The target was bacterial thioredoxin.

Target sequence: MSDKVLHINDEQFDHEVLNSDKPVLVDFWANWCGPCKMIGPFIEELAEELPDVKFVKVDIDQNSTVATKLGVMSIPNLVLFKNGEIINRQIGALPKNELKAFIENSLN

Starting nanobody, numbered sequentially along the chain: DVQLVESGGGLVQPGGSLRLSCAASGFTFSIYFMGWFRQAPGKEREFIGAINWSGDSTFYAVSVKGRFTISRDNSKNTLYLQMNSLRPEDTAVYYCAASDAFQFRKAEYYDYWGQGTLVTVSS

Predicted complex (target, then binder):
């Protein structure tokens, strides 16, 4: 288990994501979502490999307010924030290397 | 029939203060990021700051940070800009704007704009 992946609720979103001084990858997921669970280990590995990126998970069954405001219509939904703004979004699961490329290319 | 209407502009001396208001109608104000921009004569429109839908997060341009405060009242559909320690270079037409995207630092991200209110800072 990685201690670098934060699980947050709707009330923490502003502080942990919008006000972060690092880019933030937000993983919107749920326990019923098989593809979400498949990429979970990739998220944990990438959090170790990419220390300049903050990794955050939001369980949409327990925390639907932010997901609704972001127009999250399907999961997994991976949203990359920088300086409070969305800079890219990936809908659906990816292999780890493609997810890493998604993050790195978005930050260039 | 979306409307954003700024008010509160006027003439103020250097070091003074003004409070601008932006009354919103015709859309669901509480789900939008709101922004303030300004445009001085002969210059491009400049991002001043933004506030998220709940008002819990605010963002400021370096040129105004510490002097300007953005707030909102979702029950009144109103956005505010408190401007303190005003300088002659703050002279501009000030615009409020609304974005339903989570991008707020460029004018192109905003769907709705007010007509502007003139702020003049001069002796």
């Amino acid at each position: 288990m990685s201690d670098k992946v934060l699980h947050i609720n709707d009330e923490q979103f502003d502080h942990e994501v919008l006000n972060s001084d690092k880019p933030v990858l937000v993983d919107f997921w749920a326990n019923w979502c098989g593809p979400c669970k498949m990429i979970g280990p990739f998220i944990e590995e990438l959090a170790e490999e990419l220390p300049d990126v903050k990794f955050v998970k939001v369980d949409i069954d327990q925390n639907s307010t932010v997901a609704t405001k972001l127009g999250v219509m399907s999961i997994p939904n991976l949203v990359l924030f920088k300086n409070g703004e969305i800079i890219n979004r990936q809908i659906g699961a990816l292999p780890k290397n493609e997810l890493k490329a998604f993050i790195e290319n978005s930050l260039n | 029939d979306v409307q954003l209407v700024e008010s509160g502009g006027g003439l103020v001396q250097p070091g003074g203060s003004l409070r601008l208001s932006c009354a919103a109608s015709g859309f669901t104000f509480s789900i939008y990021f709101m922004g303030w921009f300004r445009q001085a004569p002969g210059k491009e429109r400049e991002f001043i700051g933004a506030i998220n839908w709940s008002g819990d997060s605010t963002f400021y341009a370096v040129s105004v940070k510490g002097r300007f405060t953005i707030s909102r009242d979702n029950s009144k559909n109103t956005l505010y800009l408190q401007m303190n320690s005003l300088r002659p270079e703050d002279t501009a037409v000030y615009y409020c704007a609304a974005s339903d995207a989570f991008q707020f630092r460029k004018a192109e991200y905003y769907d709705y704009w007010g007509q502007g209110t003139l702020v003049t800072v001069s002796s």

Every structure and every change in binding described here was predicted by computer, and none was measured.

## Variant 1: Phe104→Tyr

We began in the binder's CDR3, adding a hydroxyl to Phe104. The starting design, our first baseline, had no reliable placement on the target, so this ring had no assignable partners. The swap was computed to be unfavorable, and Phe stayed. The variant's placement was also uncertain, leaving no contacts to explain why.

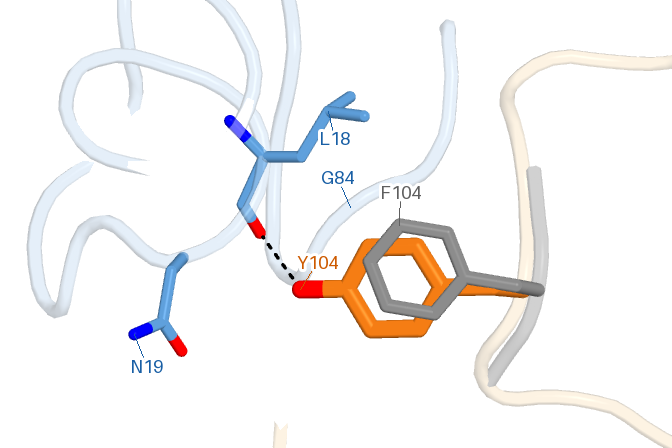
Phe104→Tyr with target Leu18, Asn19 and Gly84, the old binder laid onto the new pose; old side chains are gray, new ones orange and target residues blue. Here and below, any dashes link polar atoms that lie close in one sampled model; the description keeps to bonds found in a majority of the models.

## Variant 2: Gln103→Ile

Next door, polar Gln103, likewise without known partners, became a branched hydrocarbon. This was computed to be favorable and gave a new baseline. The binder now had a defined pose, though Ile103 only grazed target Glu85 and Ile86. Perhaps it helped by shaping the loop.

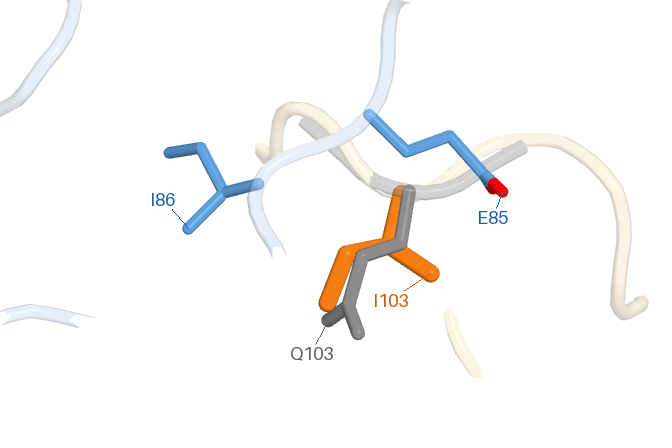
Gln103→Ile with target Glu85 and Ile86.

## Variant 3: Phe104→Arg

In that pose, Phe104 lay against target Gly84 and Glu85, with a backbone hydrogen bond to the latter. Arginine here was computed to be strongly unfavorable and was dropped. No dependable pose remained. Despite the nearby acid, this spot seemed to suit a flat, nonpolar ring better than a flexible positive charge.

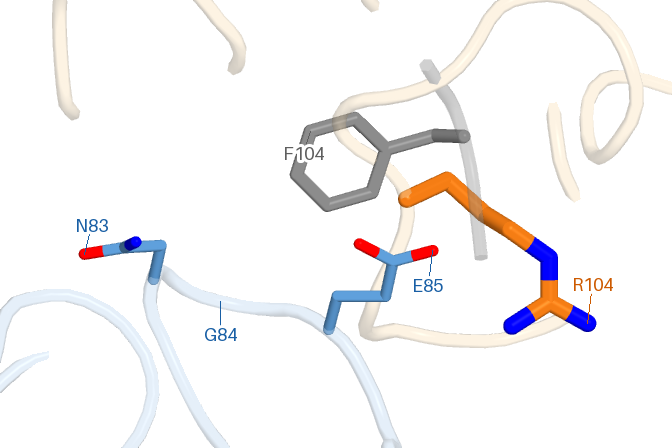
Phe104→Arg with target Asn83, Gly84 and Glu85.

## Variant 4: Phe102→Leu

Also in CDR3, Phe102 nestled among target Lys69, Leu70, Phe81 and Ile86, pairing backbone to backbone with Ile86. Shrinking it to leucine was computed to be very unfavorable, so the baseline stood. The docking became uncertain, plausibly because leucine covered too little of this largely hydrophobic patch.

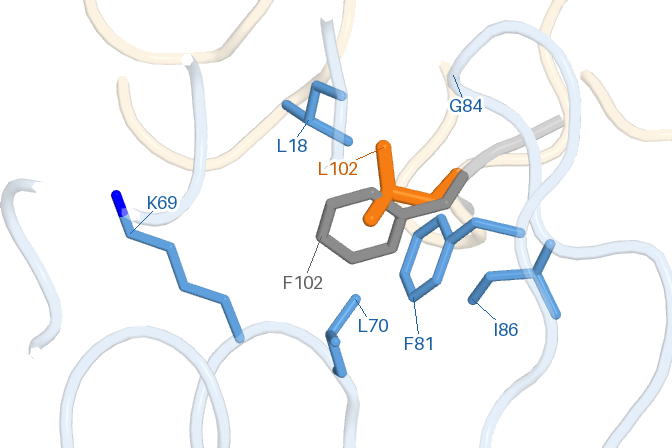
Phe102→Leu with target Lys69, Leu70, Phe81 and Ile86.

## Variant 5: Trp53→Tyr and Phe59→Lys

Over in CDR2, two aromatic residues changed together. Trp53 had rested on target Lys69, and Phe59 on target Gly84. The pair was computed to be highly unfavorable and was discarded. The binder lost its defined position. Reduced nonpolar surface may have been responsible, but neither swap could be blamed individually.

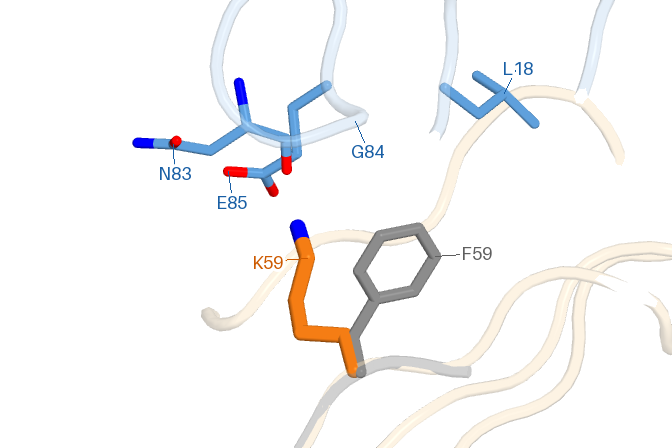
Phe59→Lys, laid onto the baseline's pose, with target Leu18, Asn83, Gly84 and Glu85.

## Variant 6: Arg105→Lys

Arg105, in CDR3, formed a salt bridge and a backbone hydrogen bond with target Glu85, and hydrogen-bonded to the backbone of target Asn83. Lysine was computed to be sharply unfavorable, and arginine remained. With the pose no longer reliable, charge alone looked insufficient. Arginine's broad, forked tip can probably serve both partners in a way that a single amine cannot.

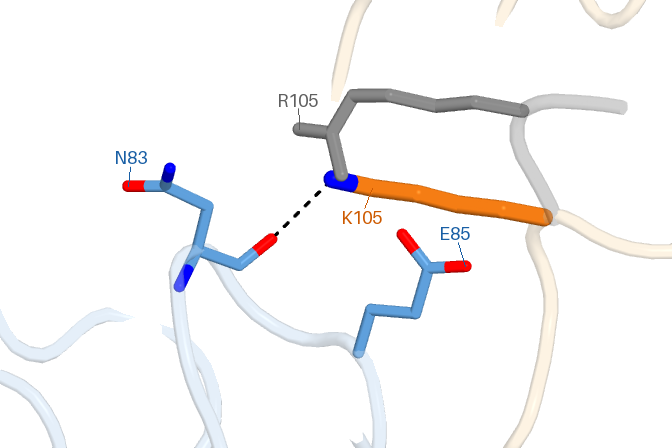
Arg105→Lys with target Asn83 and Glu85.

## Variant 7: Trp53→Leu

Here Trp53, the CDR2 ring leaning on target Lys69, became a smaller aliphatic residue. That was computed to be strongly unfavorable, and the baseline held. No trustworthy complex emerged, suggesting that this version of the interface depended on tryptophan's broad surface.

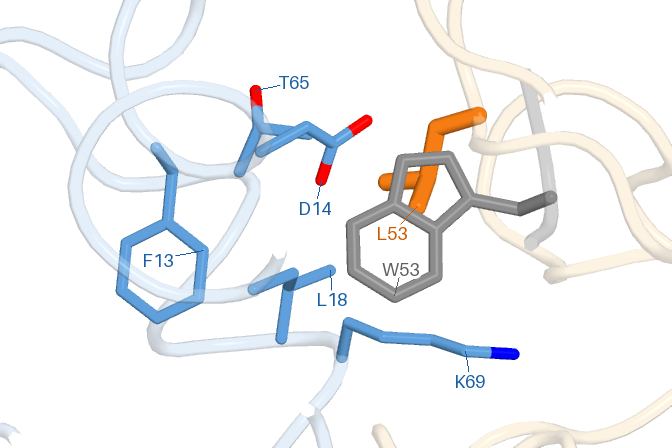
Trp53→Leu with target Phe13, Asp14, Leu18 and Lys69.

## Variant 8: Phe102→Trp and Lys106→Arg

Back in CDR3, Phe102 touched target Lys69, Leu70, Phe81 and Ile86, while Lys106 had no consistent partner. Together the swaps were computed to be favorable, and both entered the baseline.

Trp102 kept the old contacts, reached target Phe13 and Leu18, and hydrogen-bonded to the Lys69 backbone. Arg106 still had no regular partner. In CDR2, Ser57 gained a hydrogen bond to target Asp14 as Ser54 lost one. The larger ring plausibly filled the hydrophobic patch better, though this variant alone could not apportion credit.

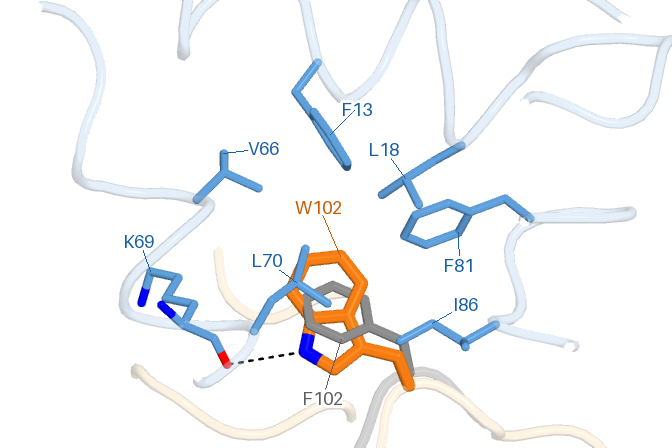
Phe102→Trp with target Phe13, Leu18, Lys69, Leu70, Phe81 and Ile86.

## Variant 9: Trp102→Phe

Now Trp102, spanning that patch from target Phe13 to Ile86, reverted to phenylalanine while the binder kept Arg106. The reversal was computed to be very unfavorable, so tryptophan stayed. The pose became unreliable. Since Arg106 could not sustain the gain by itself, the larger ring appeared to be needed for it.

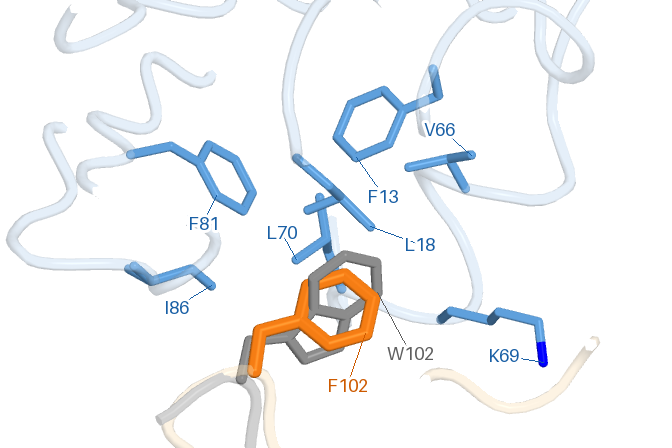
Trp102→Phe with target Phe13, Leu18, Lys69, Leu70, Phe81 and Ile86.

## Variant 10: Asn52→Ser and Asp56→His

Both of these CDR2 residues faced target Asp14. Asn52 hydrogen-bonded to it, while Asp56 held a like charge close by. The combination was computed to be favorable and was carried forward.

Ser52 preserved the hydrogen bond, His56 settled against Asp14, and Ser54 regained its bond there. Binder Phe33 and Trp53 also picked up target Leu18. Relief of charge repulsion was a likely contributor, although neither swap was tried alone.

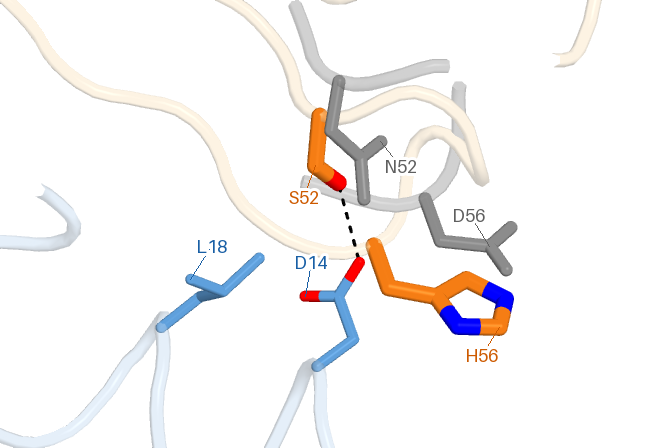
Asn52→Ser and Asp56→His with target Asp14 and Leu18.

## Variant 11: Trp53→Leu

Trp53, now touching target Leu18 as well as Lys69, again became leucine. This time the swap was computed to be favorable, and it joined the baseline. Leu53 retained only the Lys69 contact, so its contacts did not explain the gain. Possibly the intervening CDR2 and CDR3 changes had made the big ring dispensable. The same swap had gone opposite ways in two backgrounds.

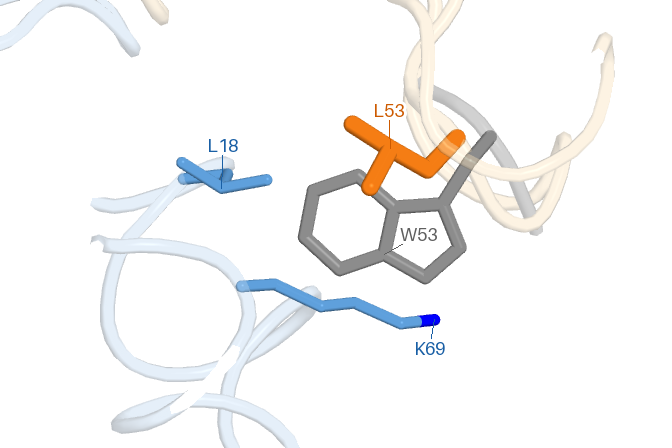
Trp53→Leu with target Leu18 and Lys69.

## Variant 12: Trp102→Phe and Ile103→Met

In CDR3, Trp102 covered the target's hydrophobic patch, and Ile103 brushed target Glu85 and Ile86. Replacing both was computed to be unfavorable, and neither swap was kept.

The pose survived, with Met103 as peripheral as isoleucine had been. However, Phe102 fell short of target Phe13, and binder Phe59 lost target Leu18. New backbone hydrogen bonds from binder Ile31 and Asp100 to target Lys69 apparently did not make up for the lost packing.

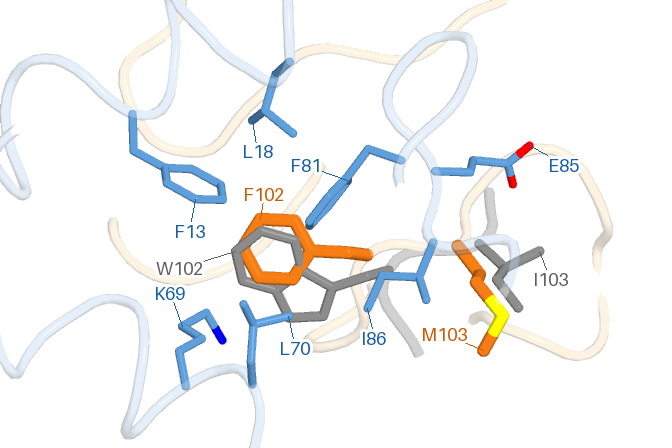
Trp102→Phe and Ile103→Met with target Phe13, Leu18, Phe81, Glu85 and Ile86.

## Variant 13: Phe59→Gln and Trp102→Tyr

Phe59 in CDR2 lay across target Leu18 and Gly84, and Trp102 in CDR3 shared Leu18 as part of its patch. This double swap was computed to be highly unfavorable, leaving the baseline unchanged. The binder could no longer be placed reliably. Smaller, more polar side chains probably covered the nonpolar surface poorly, though their separate effects were unknown.

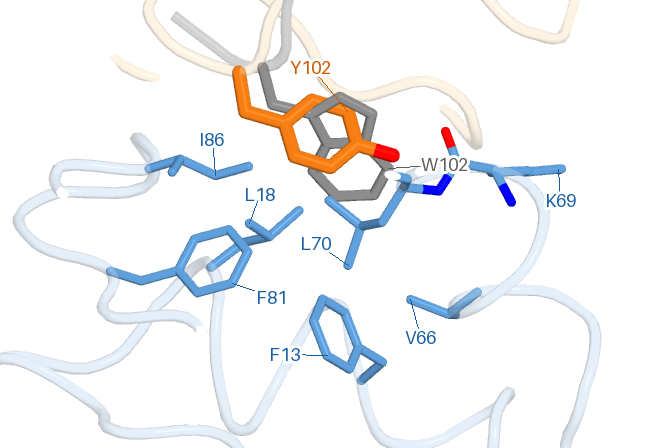
Trp102→Tyr, laid onto the baseline's pose, with target Phe13, Leu18, Leu70, Phe81 and Ile86.

## Variant 14: Ser30→Asp and Ser57→Ala

Ser30 in CDR1 only skimmed target Lys69, while Ser57 in CDR2 hydrogen-bonded to target Asp14 and Asn19. The two swaps were computed to be favorable, and the baseline took both.

Asp30 made a backbone hydrogen bond to Lys69, and neighboring Ile31 came to rest on that lysine. Ala57 traded serine's hydrogen bonds for packing against target Asp14 and Leu18. Either closer fit might have helped, as might an acid near the lysine, although no salt bridge appeared.

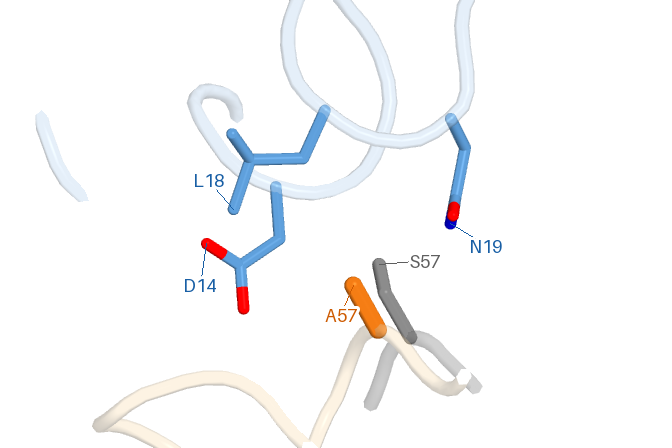
Ser57→Ala with target Asp14, Leu18 and Asn19.

## Variant 15: Leu53→Tyr

Leu53, sitting against target Lys69, was exchanged for an aromatic ring. Tyrosine was computed to be unfavorable, so CDR2 kept its leucine. Tyr53 touched the same lysine, and the contacts offered no clear reason for the difference.

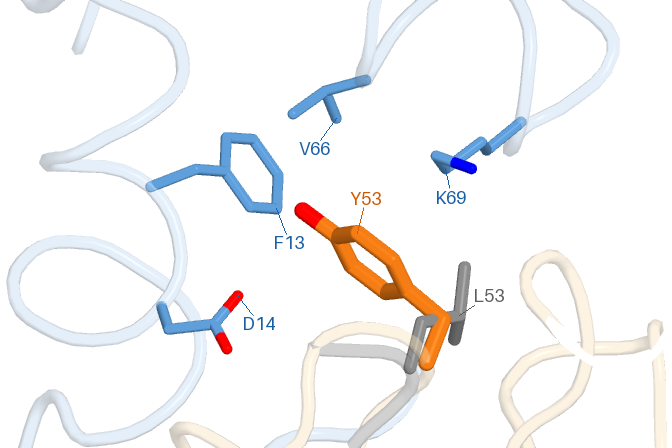
Leu53→Tyr with target Phe13, Asp14, Val66 and Lys69.

## Variant 16: Ala57→Leu and Phe104→Arg

Ala57 in CDR2 was tucked against target Asp14 and Leu18, and Phe104 in CDR3 against target Gly84 and Glu85. These swaps were computed to be strongly unfavorable and were set aside. The docking was again uncertain. Arg104 had done similar damage alone in an earlier baseline, so we learned little about leucine at position 57.

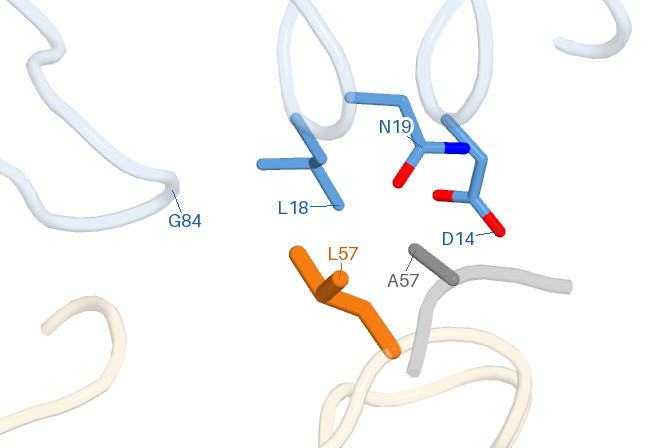
Ala57→Leu with target Asp14, Leu18, Asn19 and Gly84.

## Variant 17: Trp102→Glu and Ile103→Phe

An acid replaced Trp102 on the target's hydrophobic patch, and a ring replaced Ile103 at the fringe of target Glu85 and Ile86. The change was computed to be very unfavorable, and the baseline stood. No credible pose was left. Burying a charge among nonpolar residues was probably costly, though Phe103 may have contributed too.

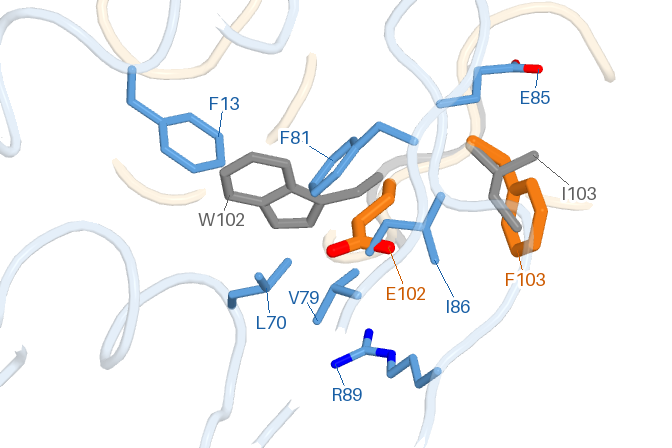
Trp102→Glu and Ile103→Phe, laid onto the baseline's pose, with target Phe13, Leu70, Phe81, Glu85 and Ile86.

## What the predictions favored

The best design was variant 14, predicted to bind far better than the start. It carried Ser30→Asp, Asn52→Ser, Trp53→Leu, Asp56→His, Ser57→Ala, Phe102→Trp, Gln103→Ile and Lys106→Arg.

Final sequence: DVQLVESGGGLVQPGGSLRLSCAASGFTFDIYFMGWFRQAPGKEREFIGAISLSGHATFYAVSVKGRFTISRDNSKNTLYLQMNSLRPEDTAVYYCAASDAWIFRRAEYYDYWGQGTLVTVSS

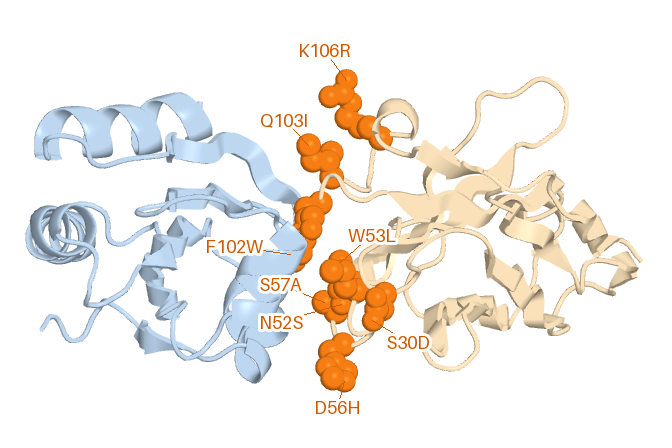
The final complex, with the target pale blue, the binder pale orange and side chains that differ from the start as orange spheres.

So what did this target want? In the binder's CDR3, the predictions favored tryptophan at 102, covering target Phe13, Leu18, Lys69, Leu70, Phe81 and Ile86. Beside it they favored isoleucine at 103, phenylalanine at 104 and arginine at 105, with the loop's backbone bonded to the target strand at Glu85 and Ile86, and the arginine linking Glu85 and Asn83.

In CDR2, they favored small hydrogen-bond donors at 52 and 54 and histidine at 56, all facing target Asp14, with Ala57 and Phe59 over target Leu18. Binder Asp30, Ile31 and Leu53 gathered around target Lys69, although leucine was preferred only after other parts of the interface had changed. Several of these preferences rested on paired swaps.

The predictions argued against smaller side chains at 102, tyrosine or arginine at 104, and lysine at 105. More tentatively, they argued against a charge at 102, a polar residue at 59, and an acid at 56 beside the target's Asp14.